# Reworking a Nanobody against a DUF3572 Domain-Containing Protein

The target is a DUF3572 domain-containing protein from unclassified Alphaproteobacteria. Every structure and every binding outcome below is a computer prediction; none has been measured.

Target sequence: MILKNPIIPSDTAETIALRALAYVVGRDTALKQLIAQTGVAPSSLHERASDPALLAGVLDFLFSNETFLVDFCEIEGFSPDNLDHVRQALSGAPTDW

Starting nanobody, numbered sequentially: QVQLVESGGGLVQAGGSLRLSCTASGRNLGLYDVAWFRQAPGKERDRVSAIGSTKGGTWYHDSVKGRFTISRDNAKNTVYLQMNSLKPEDTAVYYCAARSLLGPSSSDDTAYWGQGTQVTVSS

A model of the two together, with the target as the first chain:
């Protein structure tokens, strides 16, 4: 895990985002808020765990929920700025719409 | 589950400006990709501009680059389209649509659409 390097390969970014997904699904309060704010079906979290769009959405949820963001960053040894670089490596502007 | 309401349309002279608003209820729009589409009579609906969820970027159709600016205000749960230097060919019904990256699928059937707001640009 590269904490001081702002350039992150996409497969490394997907691995870090998977840890964010695991963090959220492992905490009832975070999972309930994710579902409430996004409408995600819990089965989709399992089935789409390798989907970069889903992983980007999980990171965006953390950025919108500071308590969870700070807690996740402390657990993983990240700064929020480093996690922002992870998010940018996953997807850019919406293009498939 | 997400209700989108567009506002800000109207009649304006060529060269004028309008700001469209797309306000959501029910869900946090900051976790959605939002796009503006427009449809002129007898034409197909075209994507005009898009803004990603909170950390995503923006996109503009070439015909509106430099004239239109998309932005969001998450405190108001609203996405804006600032339209400057309007031309008669910008005349259309403008729709906002929102899609969560986390929805049950990434298909168009998970998108929420507003009912549209008319923009008319007279010469």
């Amino acid at each position: 895990m590269i904490l001081k390097n702002p350039i992150i390969p996409s497969d490394t970014a997907e691995t870090i985002a998977l840890r964010a997904l695991a963090y959220v699904v492992g905490r009832d309060t975070a999972l309930k808020q994710l579902i409430a704010q996004t409408g995600v079906a819990p089965s989709s979290l399992h089935e789409r765990a390798s989907d970069p769009a889903l992983l980007a959405g999980v990171l965006d949820f953390l950025f919108s929920n500071e308590t969870f963001l700070v807690d996740f960053c402390e657990i993983e040894g990240f700064s929020p700025d480093n996690l922002d670089h992870v998010r940018q490596a996953l997807s850019g502007a919406p293009t498939d719409w | 589950q997400v209700q989108l309401v567009e506002s800000g349309g109207g009649l304006v002279q060529a060269g004028g400006s309008l700001r469209l608003s797309c306000t959501a209820s029910g869900r946090n729009l900051g976790l959605y990709d939002v796009a503006w589409f427009r449809q002129a009579p007898g034409k197909e609906r075209d994507r005009v501009s898009a803004i990603g969820s909170t950390k995503g970027g923006t996109w503009y159709h070439d015909s509106v680059k430099g004239r239109f600016t998309i932005s969001r205000d998450n405190a108001k749960n609203t996405v804006y389209l600032q339209m400057n230097s309007l031309k008669p060919e910008d005349t259309a019904v403008y729709y906002c649509a929102a899609r969560s990256l986390l929805g049950p699928s990434s298909s168009d059937d998970t998108a929420y659409w507003g009912q549209g707001t008319q923009v008319t640009v007279s010469s």

## Trial 1: Lys55→His and Arg99→His

Lys55, in the binder's CDR2, forms a salt bridge with the target's Asp84 and packs against Phe63 and Arg87. Arg99, in CDR3, pairs with target Asp96 and lies against Trp97. As a variant of the starting design, this double change is predicted to be a weaker binder of the target. The model cannot place it reliably, so its new contacts are unknown. Histidine is mostly neutral near physiological pH, so weakened charge pairing may be the cause. The starting design remains the incumbent.

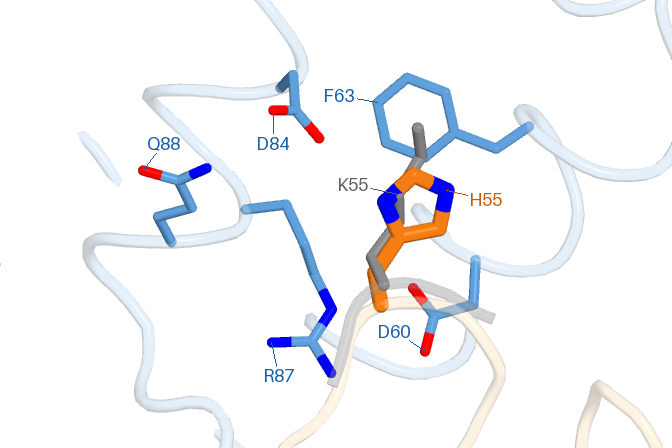
Lys55→His, with the old side chain gray, the new one orange, and target residues Asp60, Phe63, Asp84 and Arg87 blue. Here and below, any dashes link polar atoms that lie close in one sampled model; a bond that most other predictions lack is treated as absent in the text.

## Trial 2: Asp33→Asn and Ser53→Lys

Asp33 (CDR1) packs against the target's Pro94 and Trp97, while Ser53 (CDR2) hydrogen-bonds to Asp60 on a target helix. Built from the incumbent, this variant is the weaker binder by prediction, and is set aside. No dependable pose shows what replaces the old contacts. Lysine's positive charge should in principle suit Asp60, so charge does not explain the result; perhaps the longer side chain disrupts serine's compact fit.

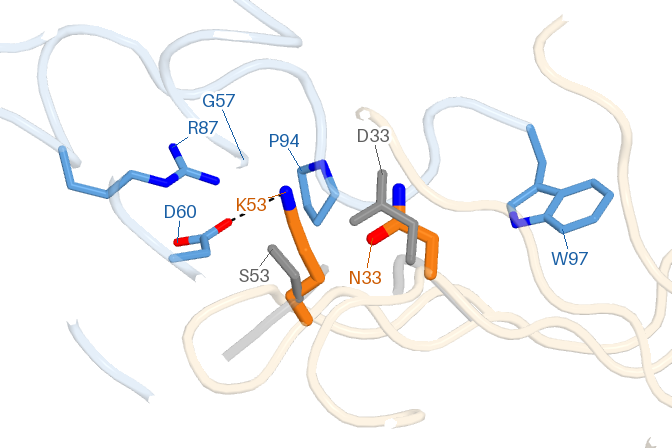
Ser53→Lys and Asp33→Asn, near target residues Asp60, Pro94 and Trp97.

## Trial 3: Val34→Leu and Gly57→Ser

Both residues sit at the edge of the interface: Val34 (CDR1) grazes the target's Trp97, and Gly57 (CDR2) grazes Ala93 and Pro94. Relative to the incumbent, the predicted affinity is lowered, so neither change is kept. The variant's pose is too uncertain to read. Such slight contacts don't explain the loss, though both new side chains are larger and may crowd their surroundings.

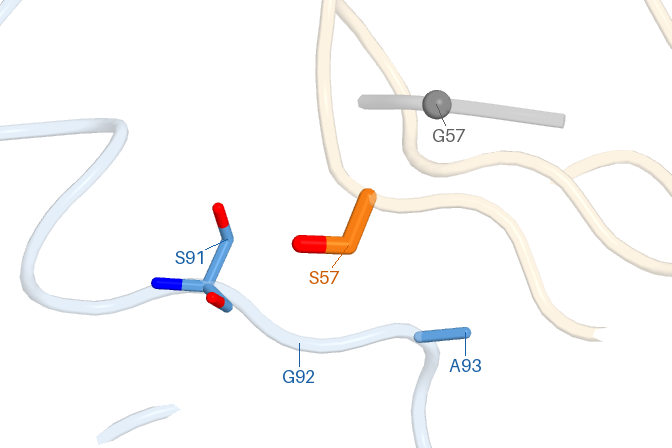
Gly57→Ser, beside target residues Ser91, Gly92 and Ala93.

## Trial 4: Asn28→Gln, Leu31→Asn and Pro104→Gln

Leu31 (CDR1) does most of the work here, packing on the target's Gln37, Thr38, Asp60 and Phe61. Asn28 (CDR1) only skims Gln37 and Ser64, and Pro104 (CDR3) skims Ser44 and Arg48. The triple variant is predicted to engage the target less strongly than the incumbent does, which therefore stands. Its contacts can't be traced with confidence. Polar asparagine is probably a poorer partner than leucine for Phe61, but the other two changes may contribute.

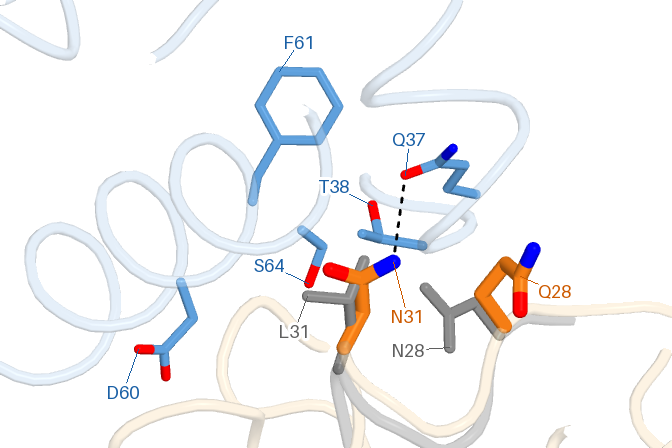
Leu31→Asn and Asn28→Gln, near target residues Gln37, Thr38, Asp60 and Phe61.

## Trial 5: Leu31→Pro, Ser53→Ala and Leu101→Met

Leu31 and Ser53 keep the contacts described above. Leu101 (CDR3) packs on the target's Ala53 and Gly57, and its backbone hydrogen-bonds to Arg48. Against the target, this variant is expected to perform far worse than the incumbent, which is retained. The new arrangement is unresolved. One likely cost is at position 53, where alanine's side chain cannot hydrogen-bond to Asp60; the trial does not separate the three changes.

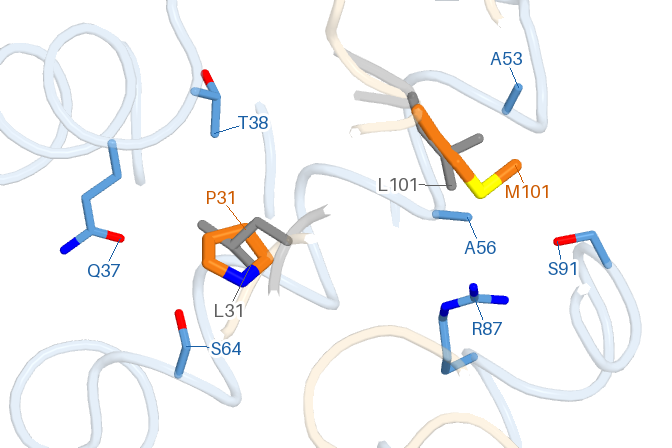
Leu101→Met and Leu31→Pro, near target residues Gln37, Thr38, Ala53 and Ala56.

## Trial 6: Lys55→Asn, Leu102→Phe and Asp108→Ser

Lys55 holds its salt bridge to Asp84. Leu102 (CDR3) packs into a largely nonpolar patch of the target: Leu34, Thr38, Val40, Leu54 and Gly57. Asp108 (CDR3) just brushes Trp97. As a variant of the incumbent, this one is a weaker binder, according to the prediction, and is not carried forward. Its pose is not trustworthy. Phenylalanine is nonpolar, like leucine, so the old contacts offer no clear explanation.

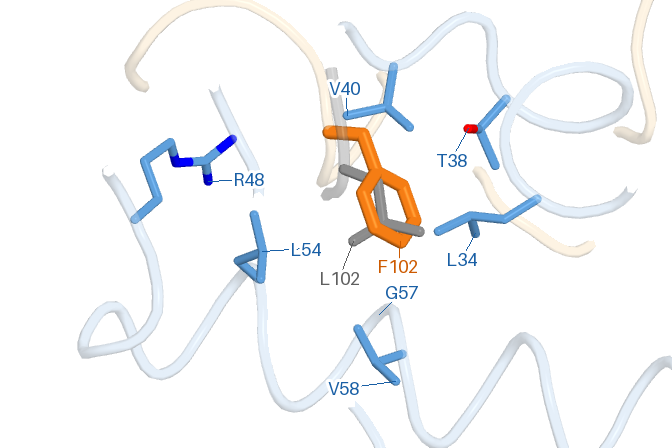
Leu102→Phe, facing target residues Leu34, Val40, Leu54, Gly57 and Val58.

## Trial 7: Arg27→Lys, Leu31→Met and Thr58→Ala

Arg27 (CDR1) reaches the target's 36–39 stretch: its side chain hydrogen-bonds to the backbone of Ala36 and packs on Thr38 and Gly39. Leu31 lies alongside, and Thr58 (CDR2) grazes Ala93. Built from the incumbent, the variant is by far the weaker binder in the prediction, so the incumbent holds. No firm pose emerges. Lysine keeps the positive charge and methionine stays nonpolar, so broad chemical character does not explain so large a drop.

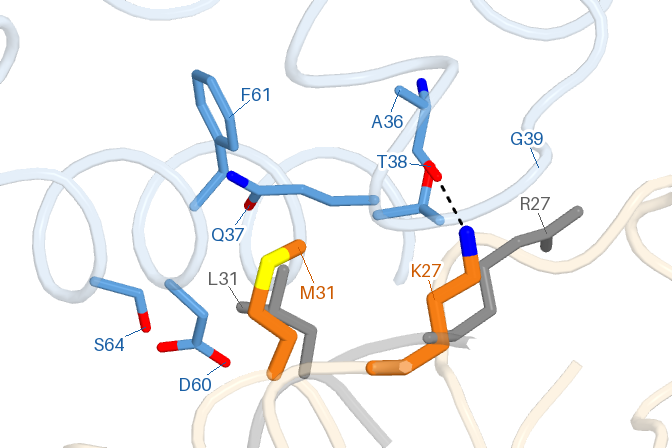
Leu31→Met and Arg27→Lys, near target residues Ala36, Gln37, Thr38 and Phe61.

## Trial 8: Tyr32→Phe, Asp33→Met and Leu102→Arg

Tyr32 (CDR1) lightly touches the target's Gln37 and Thr38, Asp33 packs on Pro94 and Trp97, and Leu102 fills the nonpolar patch. Relative to the incumbent, predicted affinity is greatly lowered, and all three changes are dropped. The variant's own contacts remain unclear. The likeliest problem is arginine's charge among Leu34, Val40 and Leu54, although no single change is isolated.

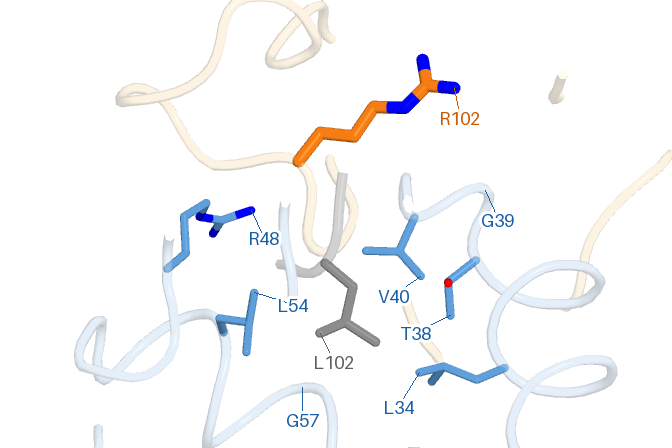
Leu102→Arg, laid onto the earlier design's pose, near target residues Leu34, Val40, Leu54 and Gly57.

## Trial 9: Asn28→Leu and Ser53→Val

Asn28 still only skims Gln37 and Ser64, while Ser53 hydrogen-bonds to Asp60. This variant is predicted to engage the target far less strongly than the incumbent, which stays in place. Its binding arrangement can't be settled. Valine, like the alanine of Trial 5, has no side-chain group to hydrogen-bond with Asp60, which may account for part of the loss.

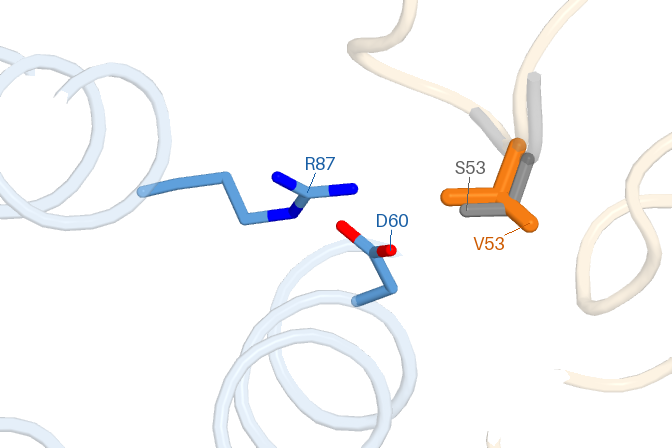
Ser53→Val, near target residues Asp60 and Arg87.

## Trial 10: Thr54→Gly, Lys55→Asn and Leu102→Phe

Thr54 (CDR2) grazes the target's Ser64, Lys55 pairs with Asp84, and Leu102 occupies the nonpolar patch. Against the target, this variant is predicted to perform far better than the incumbent. It becomes the new incumbent, carrying all three changes.

Phe102 keeps every contact of Leu102 and adds Leu45 and Val58, so its larger aromatic side chain probably covers more nonpolar surface. Asn55 has no steady target contact, Gly54 grazes Asp60, and Leu31 loses Gln37. Trial 6 shared Asn55 and Phe102 but failed alongside Ser108; whether Gly54 helps or Ser108 hurts is unresolved.

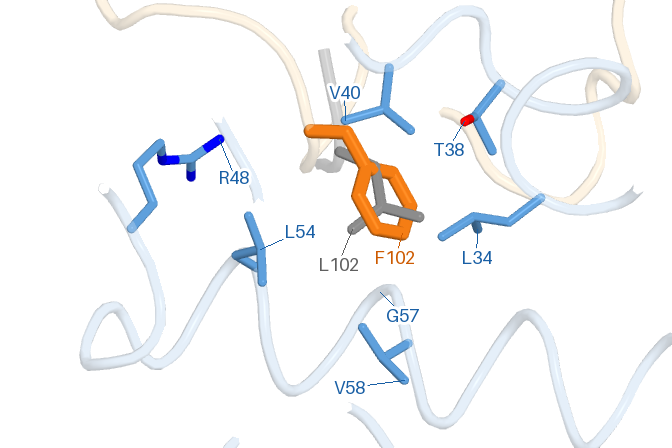
Leu102→Phe, against target residues Leu34, Val40, Leu54, Gly57 and Val58.

## Trial 11: Arg27→Ile, Tyr32→Leu and Gly54→Asn

In the new incumbent, Arg27 packs on Gln37, Thr38 and Gly39, Tyr32 brushes Gln37 and Thr38, and Gly54 brushes Asp60. As a variant of this design, the triple change is predicted to be a far weaker binder, and it is rejected. Here the contacts are readable: Ile27 retains only Thr38, Leu32 packs on Thr38, and Asn54 packs on Asp60. Leu31 regains Gln37, but Trp59 loses Thr95. Isoleucine's shorter, uncharged side chain may be a poor stand-in for arginine.

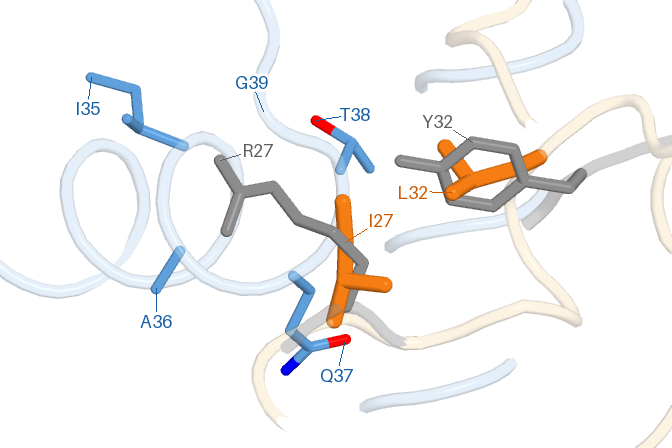
Arg27→Ile and Tyr32→Leu, near target residues Ala36, Gln37, Thr38 and Gly39.

## Trial 12: Leu31→Thr, Ala35→Glu and Phe102→Trp

Leu31 packs on Thr38, Asp60 and Phe61; Ala35 (CDR1) sits against Trp97; Phe102 fills its nonpolar patch. Built from the incumbent, this variant is much the weaker binder by prediction, leaving the incumbent unchanged. The model yields no reliable interface. Glutamate puts bulk and charge where a small alanine met Trp97, a plausible but unisolated cause.

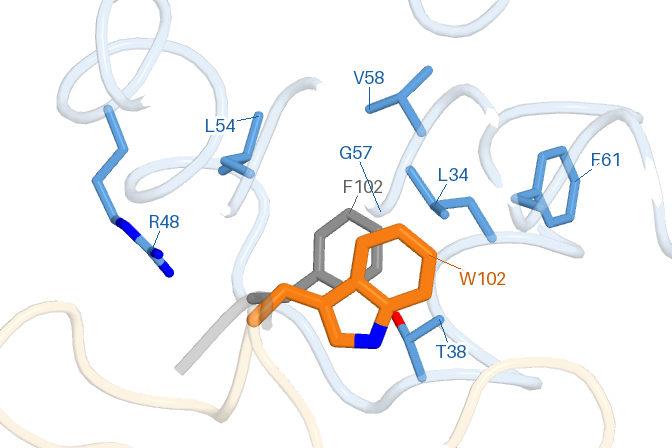
Phe102→Trp, near target residues Leu34, Leu54, Gly57, Val58 and Phe61.

## Trial 13: Arg27→Thr, Leu31→Lys and Arg99→Tyr

Arg27 and Leu31 make their usual contacts around Thr38, and Arg99 holds its salt bridge to Asp96 while packing on Trp97. Relative to the incumbent, the modelled affinity is sharply lowered, so none of these changes survives. Where the new side chains settle is uncertain. Tyrosine could still stack on Trp97 but cannot form arginine's salt bridge, which may be costly.

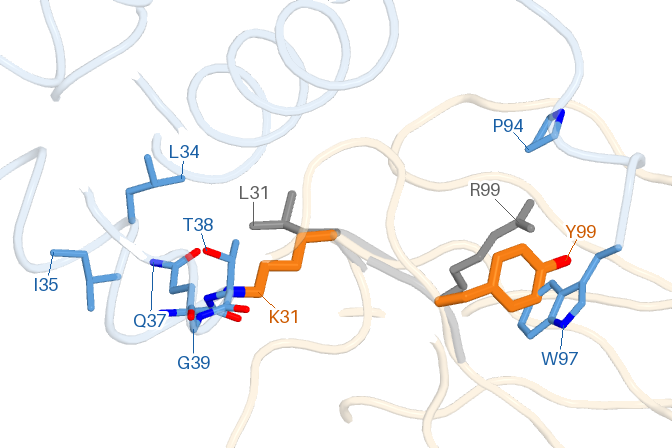
Leu31→Lys and Arg99→Tyr, laid onto the earlier design's pose, near target residues Gln37, Thr38, Pro94 and Trp97.

## Trial 14: Leu101→Tyr, Phe102→Val and Ala111→Ile

Leu101 packs on Gly57 with its backbone bonded to Arg48, Phe102 fills the nonpolar patch, and Ala111 (CDR3) lies against Trp97. The variant is predicted to engage the target far less strongly than the incumbent, which is kept. Tyr101 retains the backbone hydrogen bond but packs on Ala53 instead. Ile111 stays on Trp97, and Leu31 gains Gln37. Val102 keeps only Thr38, Val40 and Gly57, probably because it is too small to cover the rest.

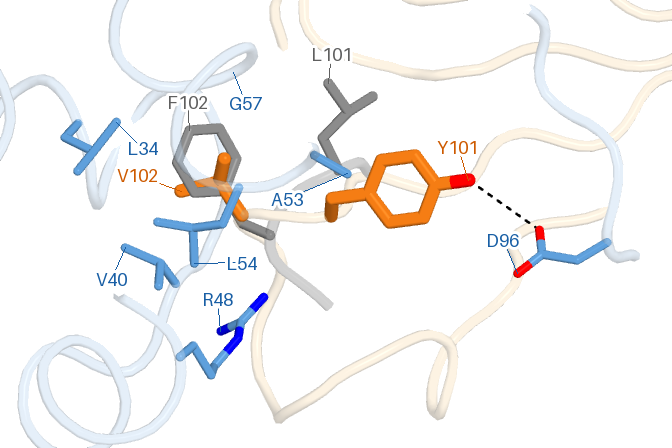
Phe102→Val and Leu101→Tyr, near target residues Leu34, Val40, Ala53, Leu54 and Gly57.

## Trial 15: Asn28→Asp, Leu31→Ala and Phe102→Val

In the incumbent, Asn28 bonds to Gln37 both backbone to backbone and through a further hydrogen bond. Leu31 packs on Phe61 and its neighbors, and Phe102 on the nonpolar patch. Against the target, this variant is expected to perform far worse than the incumbent, and it goes no further. Its pose is unsettled. Alanine and valine are both smaller than what they replace, so lost nonpolar contact is a reasonable suspicion.

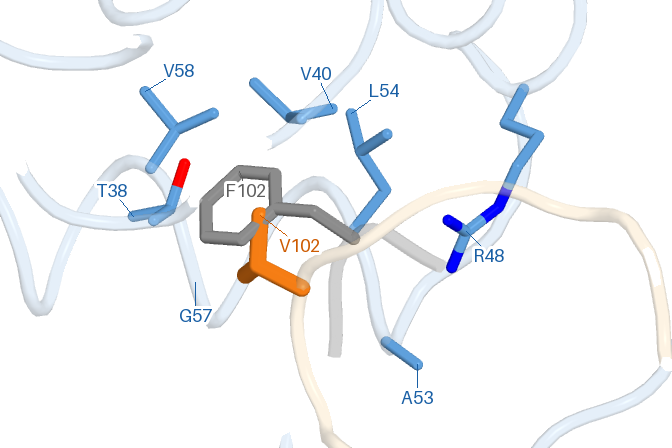
Phe102→Val, near target residues Thr38, Val40, Leu54, Gly57 and Val58.

## Trial 16: Arg27→Phe, Leu31→Lys and Leu101→Tyr

Arg27 packs along Gln37, Thr38 and Gly39, Leu31 on Thr38, Asp60 and Phe61, and Leu101 on Gly57. As a variant of the incumbent, this one is predicted to be a far weaker binder, so the incumbent persists. No credible set of new contacts is available. Lysine could in principle attract Asp60, but its charge suits Phe61 less well than leucine does.

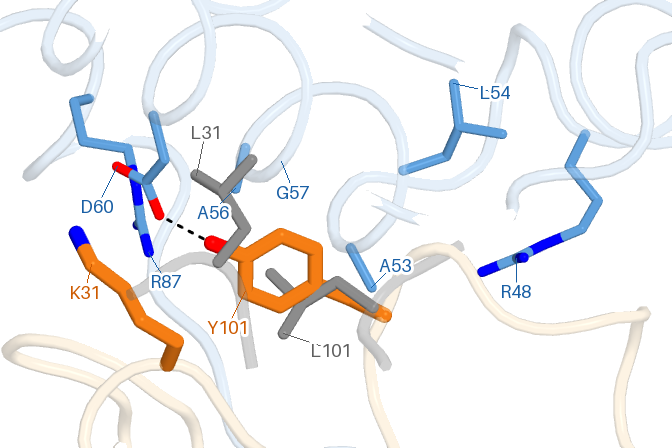
Leu101→Tyr and Leu31→Lys, near target residues Ala53, Ala56, Gly57 and Asp60.

## Trial 17: Tyr32→Phe and Ala111→Ile

Tyr32 only brushes Gln37 and Thr38, while Ala111 packs on Trp97. Built from the incumbent, this variant is the stronger binder by prediction, and both changes are adopted.

Phe32 now packs on Thr38, Ile111 stays on Trp97, and Arg27 again hydrogen-bonds to the backbone of Ala36. Added nonpolar surface may help at both positions. Each change also appeared in an earlier losing combination, so those losses need not be blamed on it.

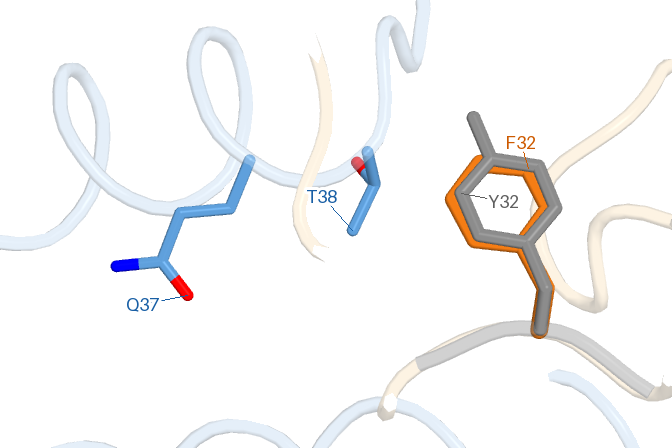
Tyr32→Phe, near target residues Gln37 and Thr38.

## The final design

The design from Trial 17 is the overall best. It differs from the start by Tyr32→Phe, Thr54→Gly, Lys55→Asn, Leu102→Phe and Ala111→Ile. It is predicted to bind far better than the start, with moderate confidence in its interface.

Final nanobody: QVQLVESGGGLVQAGGSLRLSCTASGRNLGLFDVAWFRQAPGKERDRVSAIGSGNGGTWYHDSVKGRFTISRDNAKNTVYLQMNSLKPEDTAVYYCAARSLFGPSSSDDTIYWGQGTQVTVSS

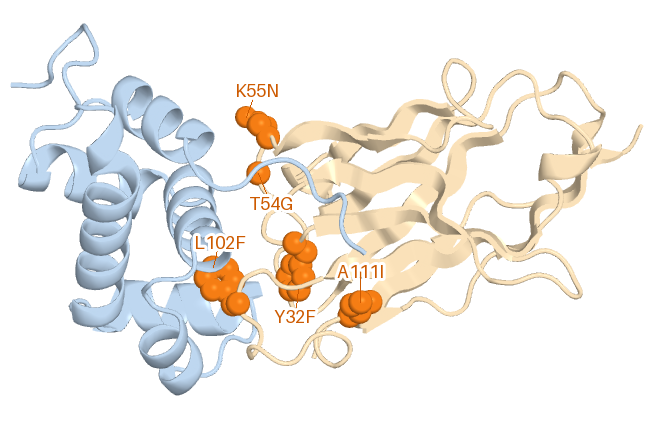
The whole final complex, with the target pale blue, the binder pale orange, and the side chains that differ from the start shown as orange spheres.

## What this target wants from a binder

No change was tested alone, so these lessons are what the predictions favor, not proven rules.

The center of the interface is the target's nonpolar patch around Leu34, Val40, Leu54 and Val58. Position 102 favors phenylalanine there; variants with arginine, valine or tryptophan all lose. Next to it, Leu101 and Leu31 are best left alone, since every replacement tried, polar or nonpolar, falls in a losing combination.

At the rim, polar groups matter. Arg27 serves the 36–39 stretch, Ser53 hydrogen-bonds to Asp60, and Arg99 pairs with Asp96; no substitute at these positions appears in a winning variant. Lys55 is different: its salt bridge to Asp84 is absent from the best design, so that charge seems dispensable, at least alongside Gly54 and Phe102.

Around Trp97, the predictions favor a small Ala35 and accept Ile111, while Phe32 suits Thr38. The things to avoid are charge in the nonpolar patch, undersized side chains at 102, and loss of the polar partners of Asp60 and Asp96.